# Mutations in a minibinder against an ABC transporter domain-containing protein

Target sequence (possibly one domain of the protein): MSALALRDAVAEYGTIRVLGPLSLTLAVGEHVALVGKSGAGKSTLLSVMFDRWRDRGPALMPQDLGLVPTLSVFHNVYMGGLSRHHGWYNLVTLARPFRRDVHAIMPLLEHLDIADKCWTPVGELSGGERQRVAAARAIHQGGNLLLADEPVSALDGPLAEQLMAALTTAYPTAVLAMHDVELALRFTDRVVGIADGCIALDEPSLRLSAQDLLPLY

Starting minibinder, 89 residues: GFDFSKIKKADTKQEAGEQLVVAFYYEFGFGGPNDPNGETPDDPYAPLSPELIRKIIKFLKRLLANVPDDNVELKQAVIDTIAELKAML

Backbone model:
Amino acid sequence: MSALALRDAVAEYGTIRVLGPLSLTLAVGEHVALVGKSGAGKSTLLSVMFDRWRDRGPALMPQDLGLVPTLSVFHNVYMGGLSRHHGWYNLVTLARPFRRDVHAIMPLLEHLDIADKCWTPVGELSGGERQRVAAARAIHQGGNLLLADEPVSALDGPLAEQLMAALTTAYPTAVLAMHDVELALRFTDRVVGIADGCIALDEPSLRLSAQDLLPLY
Amino acid sequence: GFDFSKIKKADTKQEAGEQLVVAFYYEFGFGGPNDPNGETPDDPYAPLSPELIRKIIKFLKRLLANVPDDNVELKQAVIDTIAELKAML
């Protein structure tokens, strides 16, 4: 697998430039944290990456999680794998989940401590429960690249660590926008700091402390 | 019912599949006791009736007519699903 690159990338909303120009190369097998304050351009950068690297089939955990609130936890997670099944199979699953798919998904829900909500509509869940469902869907999708926007922001310490471990284990290459600098440093190889739509810092995580990242906030 | 103005560009097979499932859900629901259409069988192991299959195909043809020509992945997913369902008749 070759490295993934952005070259002089820009993004504008209306007349306002939100991102760039910036250039960034992502190595295969690398976990990258995007850090910086809210509104610095992290979500926009993830969107640019998703669009630019679409042919690599990245899994996406967007800030709004992208879940269908009226569908159950099971069905939301199942939707990660739609491309692996015929269209009729996917439609029938809404009315009648096949036992094979339940057996494939239930252990993932158990690992993420959400199995008791398997048949509950996701609109009835807490923010932390929804984050675990979105992570389960991304893991169920599979593939080589994850792009995640604050995937653990609604979770407390132990559960946030568990979810970060699950995501980074499932995806050998990932870019994770993160607010929690301690988790970013612990679970990634490289930190890219975003300030005012530009790269302010790009260093190996092992060379950084949480204090080094404070000026970005 | 599904709101055809919610159709988005699908750039991958996965994205097309997601829209198809969501469209079907909003048109037909899950089935069962609280299904407002009442057309889905209660027994999850019962085969799909030819009448239900034709009803689903009729919806998919309406959906296809509302998908813009440049939305190639979604168009193809709908076409393929219609063909699969017709083969079950």

The site centred on a helical stretch of the target rich in hydrophobic residues, including M79, L82, W88, L91 and L94. Binder helix 1 made most of the starting contacts, also reaching target R54 and T70, while helix 3 met target H86, G87 and W88.

All structures and binding effects here came from computed models of the complex, and none was measured. Each mutant was built on and compared with the parent, meaning the best design up to that point.

## E15A and F24H

These two helix 1 mutations gave a large predicted loss, and the starting design remained the parent. Binder E15 had formed a salt bridge with target R54, and F24 had rested against target L91 and L94. Alanine removes the charge, while histidine is a smaller, more polar partner for leucines. Either could have hurt, but they were tested together, and the mutant could not be placed reliably on the target.

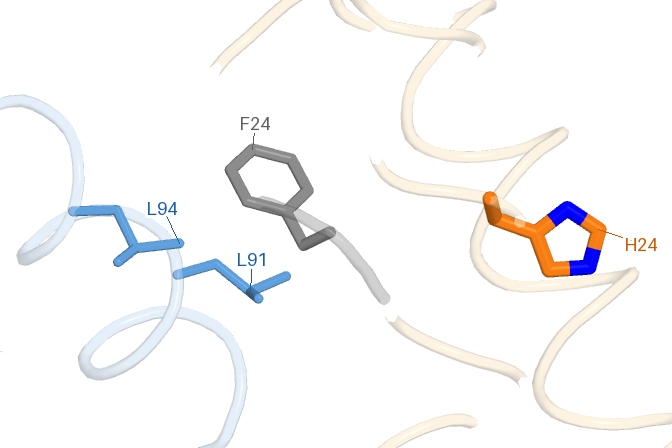
F24H is overlaid on the parent's pose beside target L91 and L94, with the old side chain gray, the new one orange and target residues blue. The close-ups each come from a single predicted structure, whose polar contacts are dashed; some don't hold up in repeat predictions, and the text doesn't count them.

## G17Q

G17Q, in helix 1, produced a much better predicted binder and became the parent. The glycine had only grazed target L82, whereas glutamine packed against it and hydrogen-bonded to target N90. The side chain probably filled an empty space, its methylenes suiting the leucine and its amide the asparagine. Replacing glycine may also have steadied the helix.

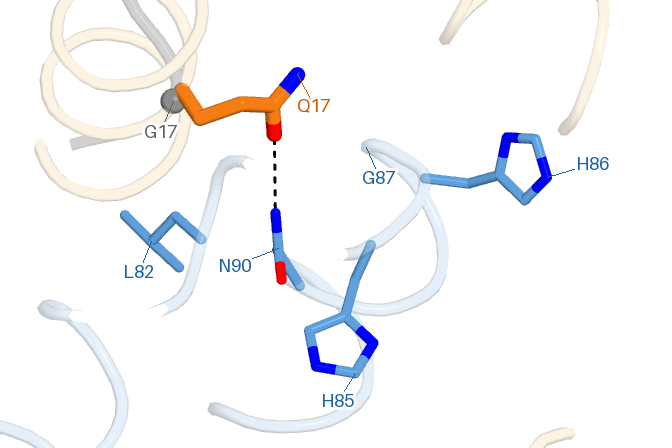
G17Q is shown with target L82, H85, H86, G87 and N90.

## Q17I and L85F

By the model, this mutant was far less likely to bind, and it was dropped. In the parent, Q17 contacted target L82 and N90, and L85 in helix 3 lay against target W88. Isoleucine cannot make the side-chain hydrogen bond to N90, and phenylalanine might crowd the tryptophan. With no dependable model of the new complex, both explanations stayed tentative.

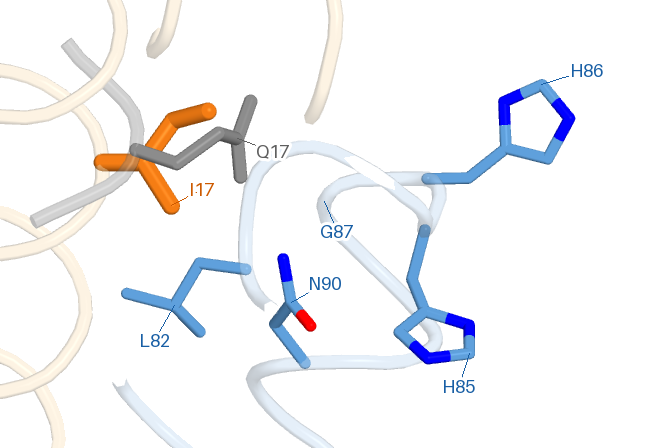
Q17I is shown among target L82, H85, H86, G87 and N90.

## V22L and P41T

Together these brought a large predicted gain, and both were carried forward. In helix 1, V22 had scarcely reached target M79, while the longer leucine packed against both M79 and V68. In the binder loop, P41 had leaned on target R96. T41 packed against target F98 and made backbone-to-backbone hydrogen bonds with target P97 and R99.

Replacing proline frees a backbone NH and relaxes the chain's geometry, which plausibly let the two loops pair. Binder E39 also gained a salt bridge to target R96, although E84 lost its hydrogen bond to the backbone of target G87. Neither mutation was tested alone, so the credit belongs to the pair.

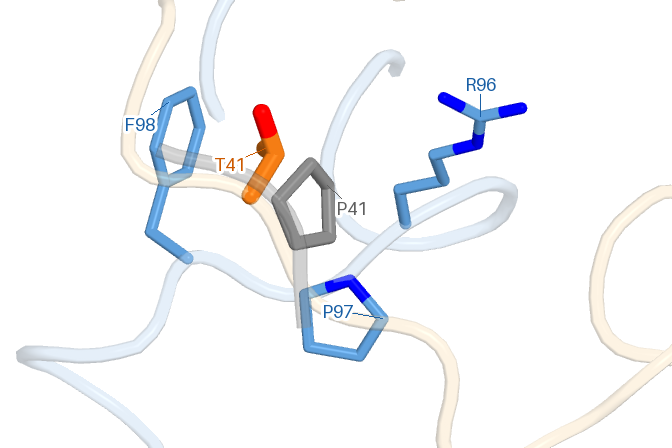
P41T is shown beside target R96, P97 and F98.

## Y25D and E84D

The two aspartates were predicted to be damaging and were not kept. Y25 in helix 1 had hydrogen-bonded to target T70 and packed against L71, but D25 made only glancing contacts. E84 in helix 3 had hydrogen-bonded to target H86 and the W88 backbone, and packed against both residues. D84 retained just the W88 packing. The backbone hydrogen bond between binder G31 and target L94 also disappeared. Aspartate seemed too short at both positions, though their costs could not be separated.

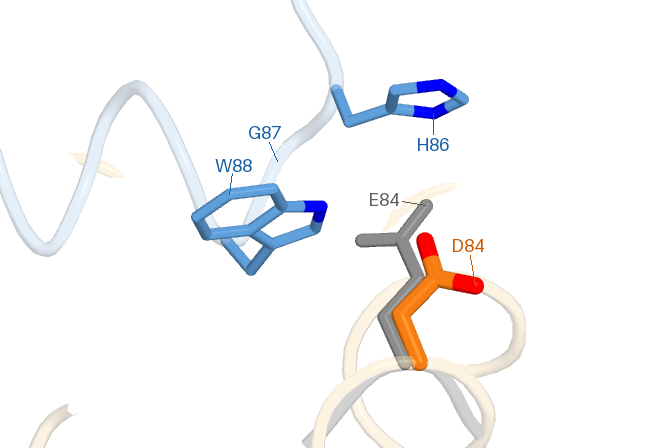
E84D is shown with target H86, G87 and W88.

## K13R

This helix 1 mutation left predicted binding about the same, so the parent stayed. Lysine already packed against target S83 and hydrogen-bonded to its backbone. Arginine did both and added a hydrogen bond to the backbone of target H85. That bond may have been worth little because water competes for such groups.

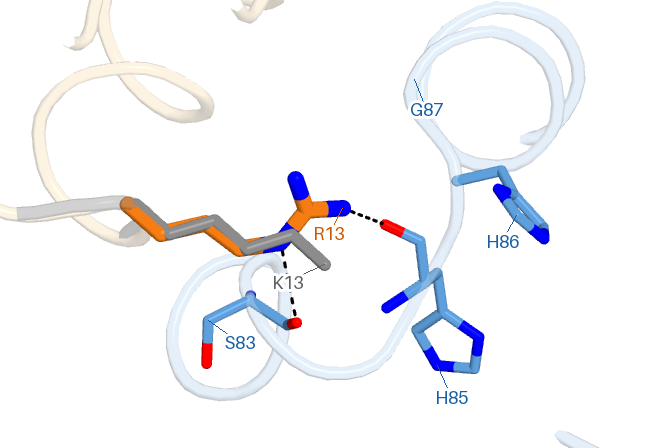
K13R is shown near target S83, H85, H86 and G87.

## I56R

Arginine at this helix 2 position made a poorer predicted binder, and I56 was retained. The isoleucine had only brushed target L91, and arginine found no consistent partner. Elsewhere, binder Y25 gained packing against target L94, while G31 lost its backbone hydrogen bond to that residue. Direct contacts at position 56 explained little. A charge there may have disturbed the binder's own packing.

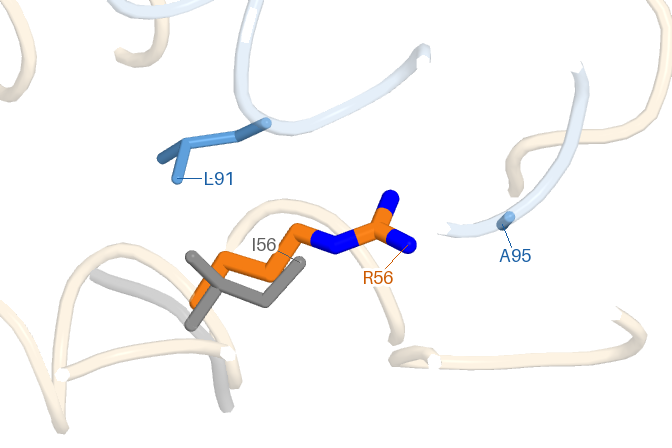
I56R is shown with target L91 and A95.

## E39Q

E39Q was predicted to be tolerated, with no real change, and was not adopted. The loop glutamate had formed a salt bridge with target R96, whereas glutamine only skimmed R96 and P97. The charge pair therefore appeared dispensable, as exposed salt bridges often are.

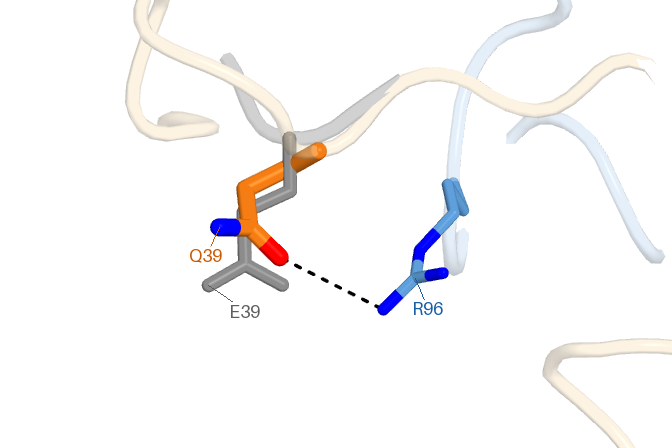
E39Q is shown beside target R96.

## K13Y and P47I

This mutant was about as likely to bind as the parent, by the model, and did not replace it. Y13 still packed against target S83, but its hydrogen bond went to the backbone of target H85 instead of S83. In the loop, P47 had lacked a stable contact, while isoleucine reached target R96. Binder E39 also gained packing against R96, and E84 regained its bond to the target G87 backbone. The added contacts did not explain the flat outcome.

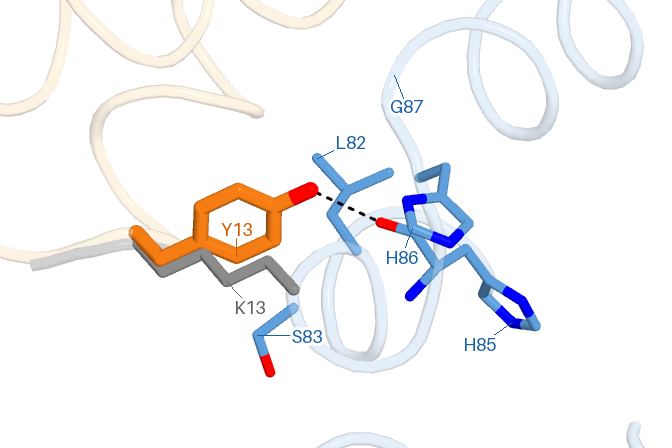
K13Y is shown with target L82, S83, H85, H86 and G87.

## T81S

A predicted loss followed this small change in helix 3, so threonine stayed. T81 had packed against target G87, while serine made only marginal contact with G87 and W88. Glycine leaves the target backbone open to close approach, and threonine's methyl group probably filled that space.

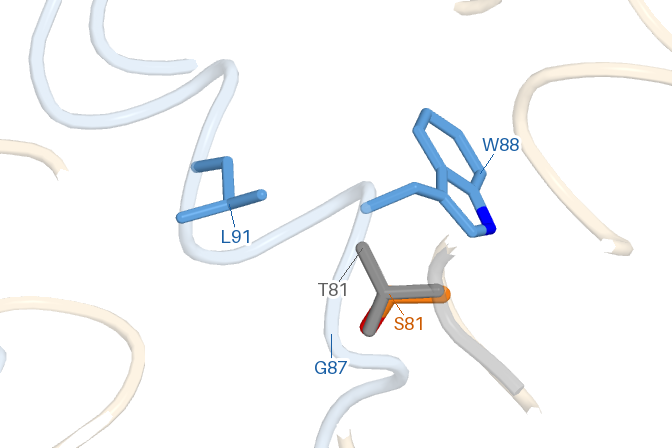
T81S is shown beside target G87, W88 and L91.

## D11I

Predicted binding was essentially unchanged by D11I, and the parent was kept. The aspartate, in the loop before helix 1, had both packed against target R54 and formed a salt bridge with it. Isoleucine preserved only the packing. The charge may have been spare because binder E15 paired with the same arginine.

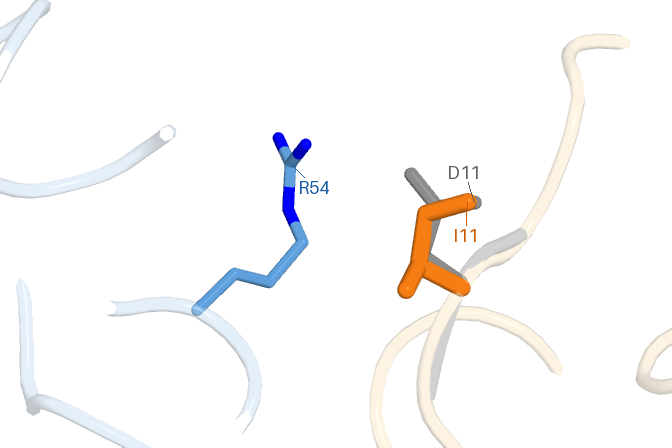
D11I is shown next to target R54.

## P47V and L48F

These neighbouring loop mutations were predicted to be advantageous, and the mutant became the parent. Where P47 had made no lasting contact, valine packed against target V92 and R96. L48 had reached only target V92, but phenylalanine covered L91, V92 and A95. Fuller burial of this hydrophobic patch is a likely reason, though neither mutation was isolated.

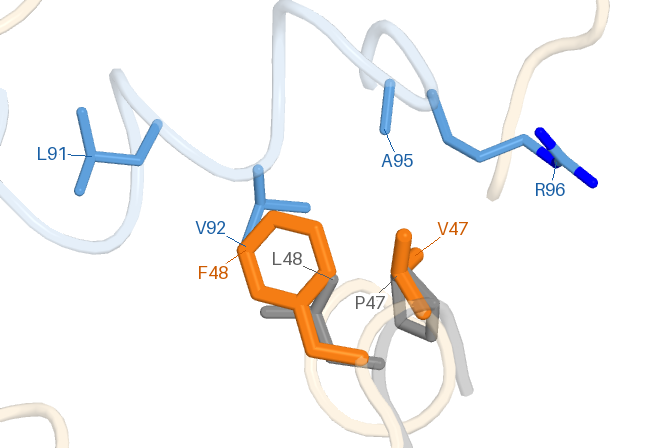
P47V and L48F are shown with target L91, V92, A95 and R96.

## E15D and V47L

The result was a poorer predicted binder, and neither mutation was kept. Shortening E15 to aspartate removed its salt bridge with target R54, and L47 held on to target R96 but lost V92. Binder T41 also lost its packing against target F98, and F48 against target L91. Meanwhile, binder E18 shifted from target L82 to M79, Y25 gained target L94, and I56 gained target W88. Reach at position 15, shape at position 47, or both may have mattered.

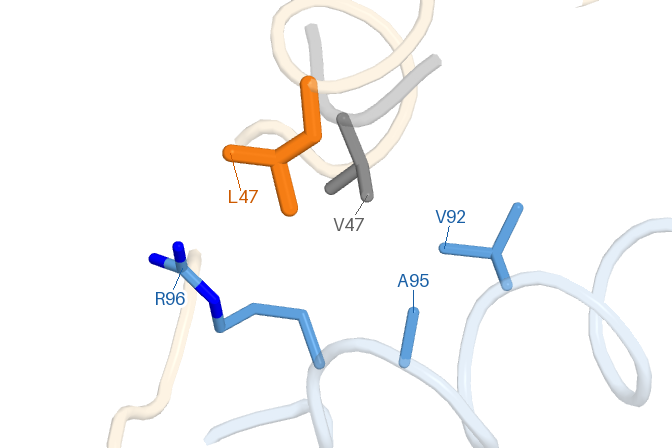
V47L is shown beside target V92, A95 and R96.

## E18S and Y45L

The model showed neither a gain nor a loss for this pair, leaving the parent in place. E18 in helix 1 had packed against target L82, while serine hardly met M79 or L82. In the loop, Y45 had rested on target W88, and leucine made no regular contact. Binder N37 gained packing against target W119. Either the lost contacts were minor or the new one offset them.

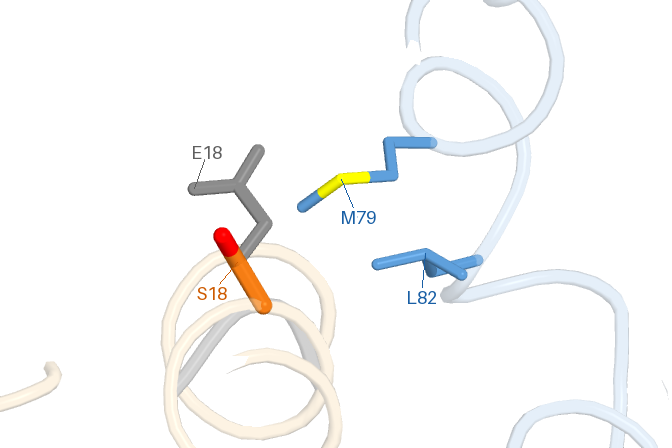
E18S is shown with target M79 and L82.

## K13R and E18L

These helix 1 mutations were predicted to be roughly neutral and were not carried forward. R13 again added a hydrogen bond to the target H85 backbone while keeping its S83 contacts. L18 packed against target M79 as well as L82, but binder L22 lost contact with target V68. Packing may have been redistributed more than improved.

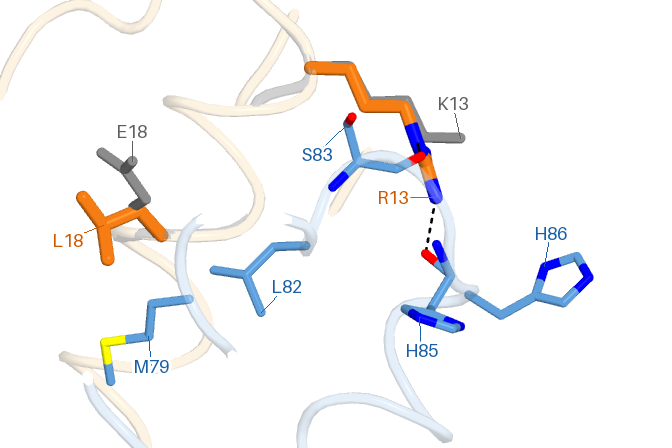
K13R and E18L are shown with target M79, L82, S83, H85 and H86.

## The best design and what the target wants

Best design overall: GFDFSKIKKADTKQEAQEQLVLAFYYEFGFGGPNDPNGETTDDPYAVFSPELIRKIIKFLKRLLANVPDDNVELKQAVIDTIAELKAML

It carried G17Q, V22L, P41T, P47V and L48F. Its interface was modelled with confidence, and it was a far better predicted binder than the starting design.

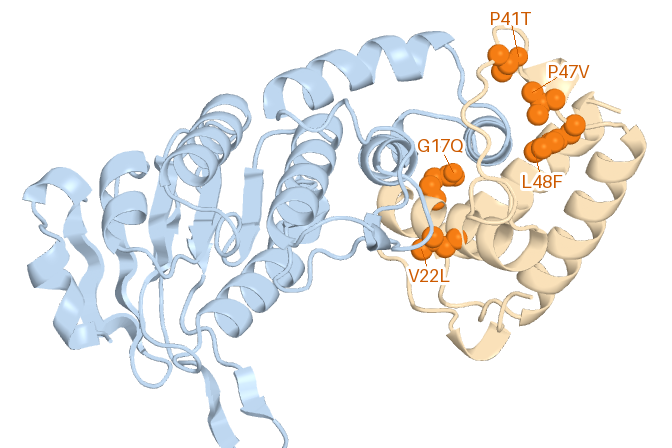
The whole final complex is shown with the target pale blue, the binder pale orange and the side chains that differ from the start as orange spheres.

On binder helix 1, the predictions favored hydrophobic packing with well-placed hydrogen bonds. The clearest case was glutamine at 17, which met both target L82 and N90. Binder V21, L22 and F24 covered the nonpolar surface formed by target V68, M79, L82, L91 and L94. Around them, Q14 bonded to the target backbone, E15 paired with target R54, and Y25 reached target T70. Q14 and V21 were never varied, so their roles rest on contacts alone.

In the binder loop, the favored design had threonine at 41, pairing backbones with target P97 and R99, and valine and phenylalanine at 47 and 48, covering the patch around target V92. These preferences, like leucine at 22, came from double mutants. On helix 3, the predictions favored threonine at 81 against target G87 and, less certainly, a glutamate at 84 long enough to bond with target H86.

The predictions argued against serine at 81 and arginine at 56, and against the pairs E15A/F24H, Q17I/L85F, Y25D/E84D and E15D/V47L. Each of those pairs shortened or removed a side chain that made a polar contact. Binder positions 11, 13, 18, 39 and 45 accepted the substitutions tried with little predicted effect, making them the likeliest places to allow variation.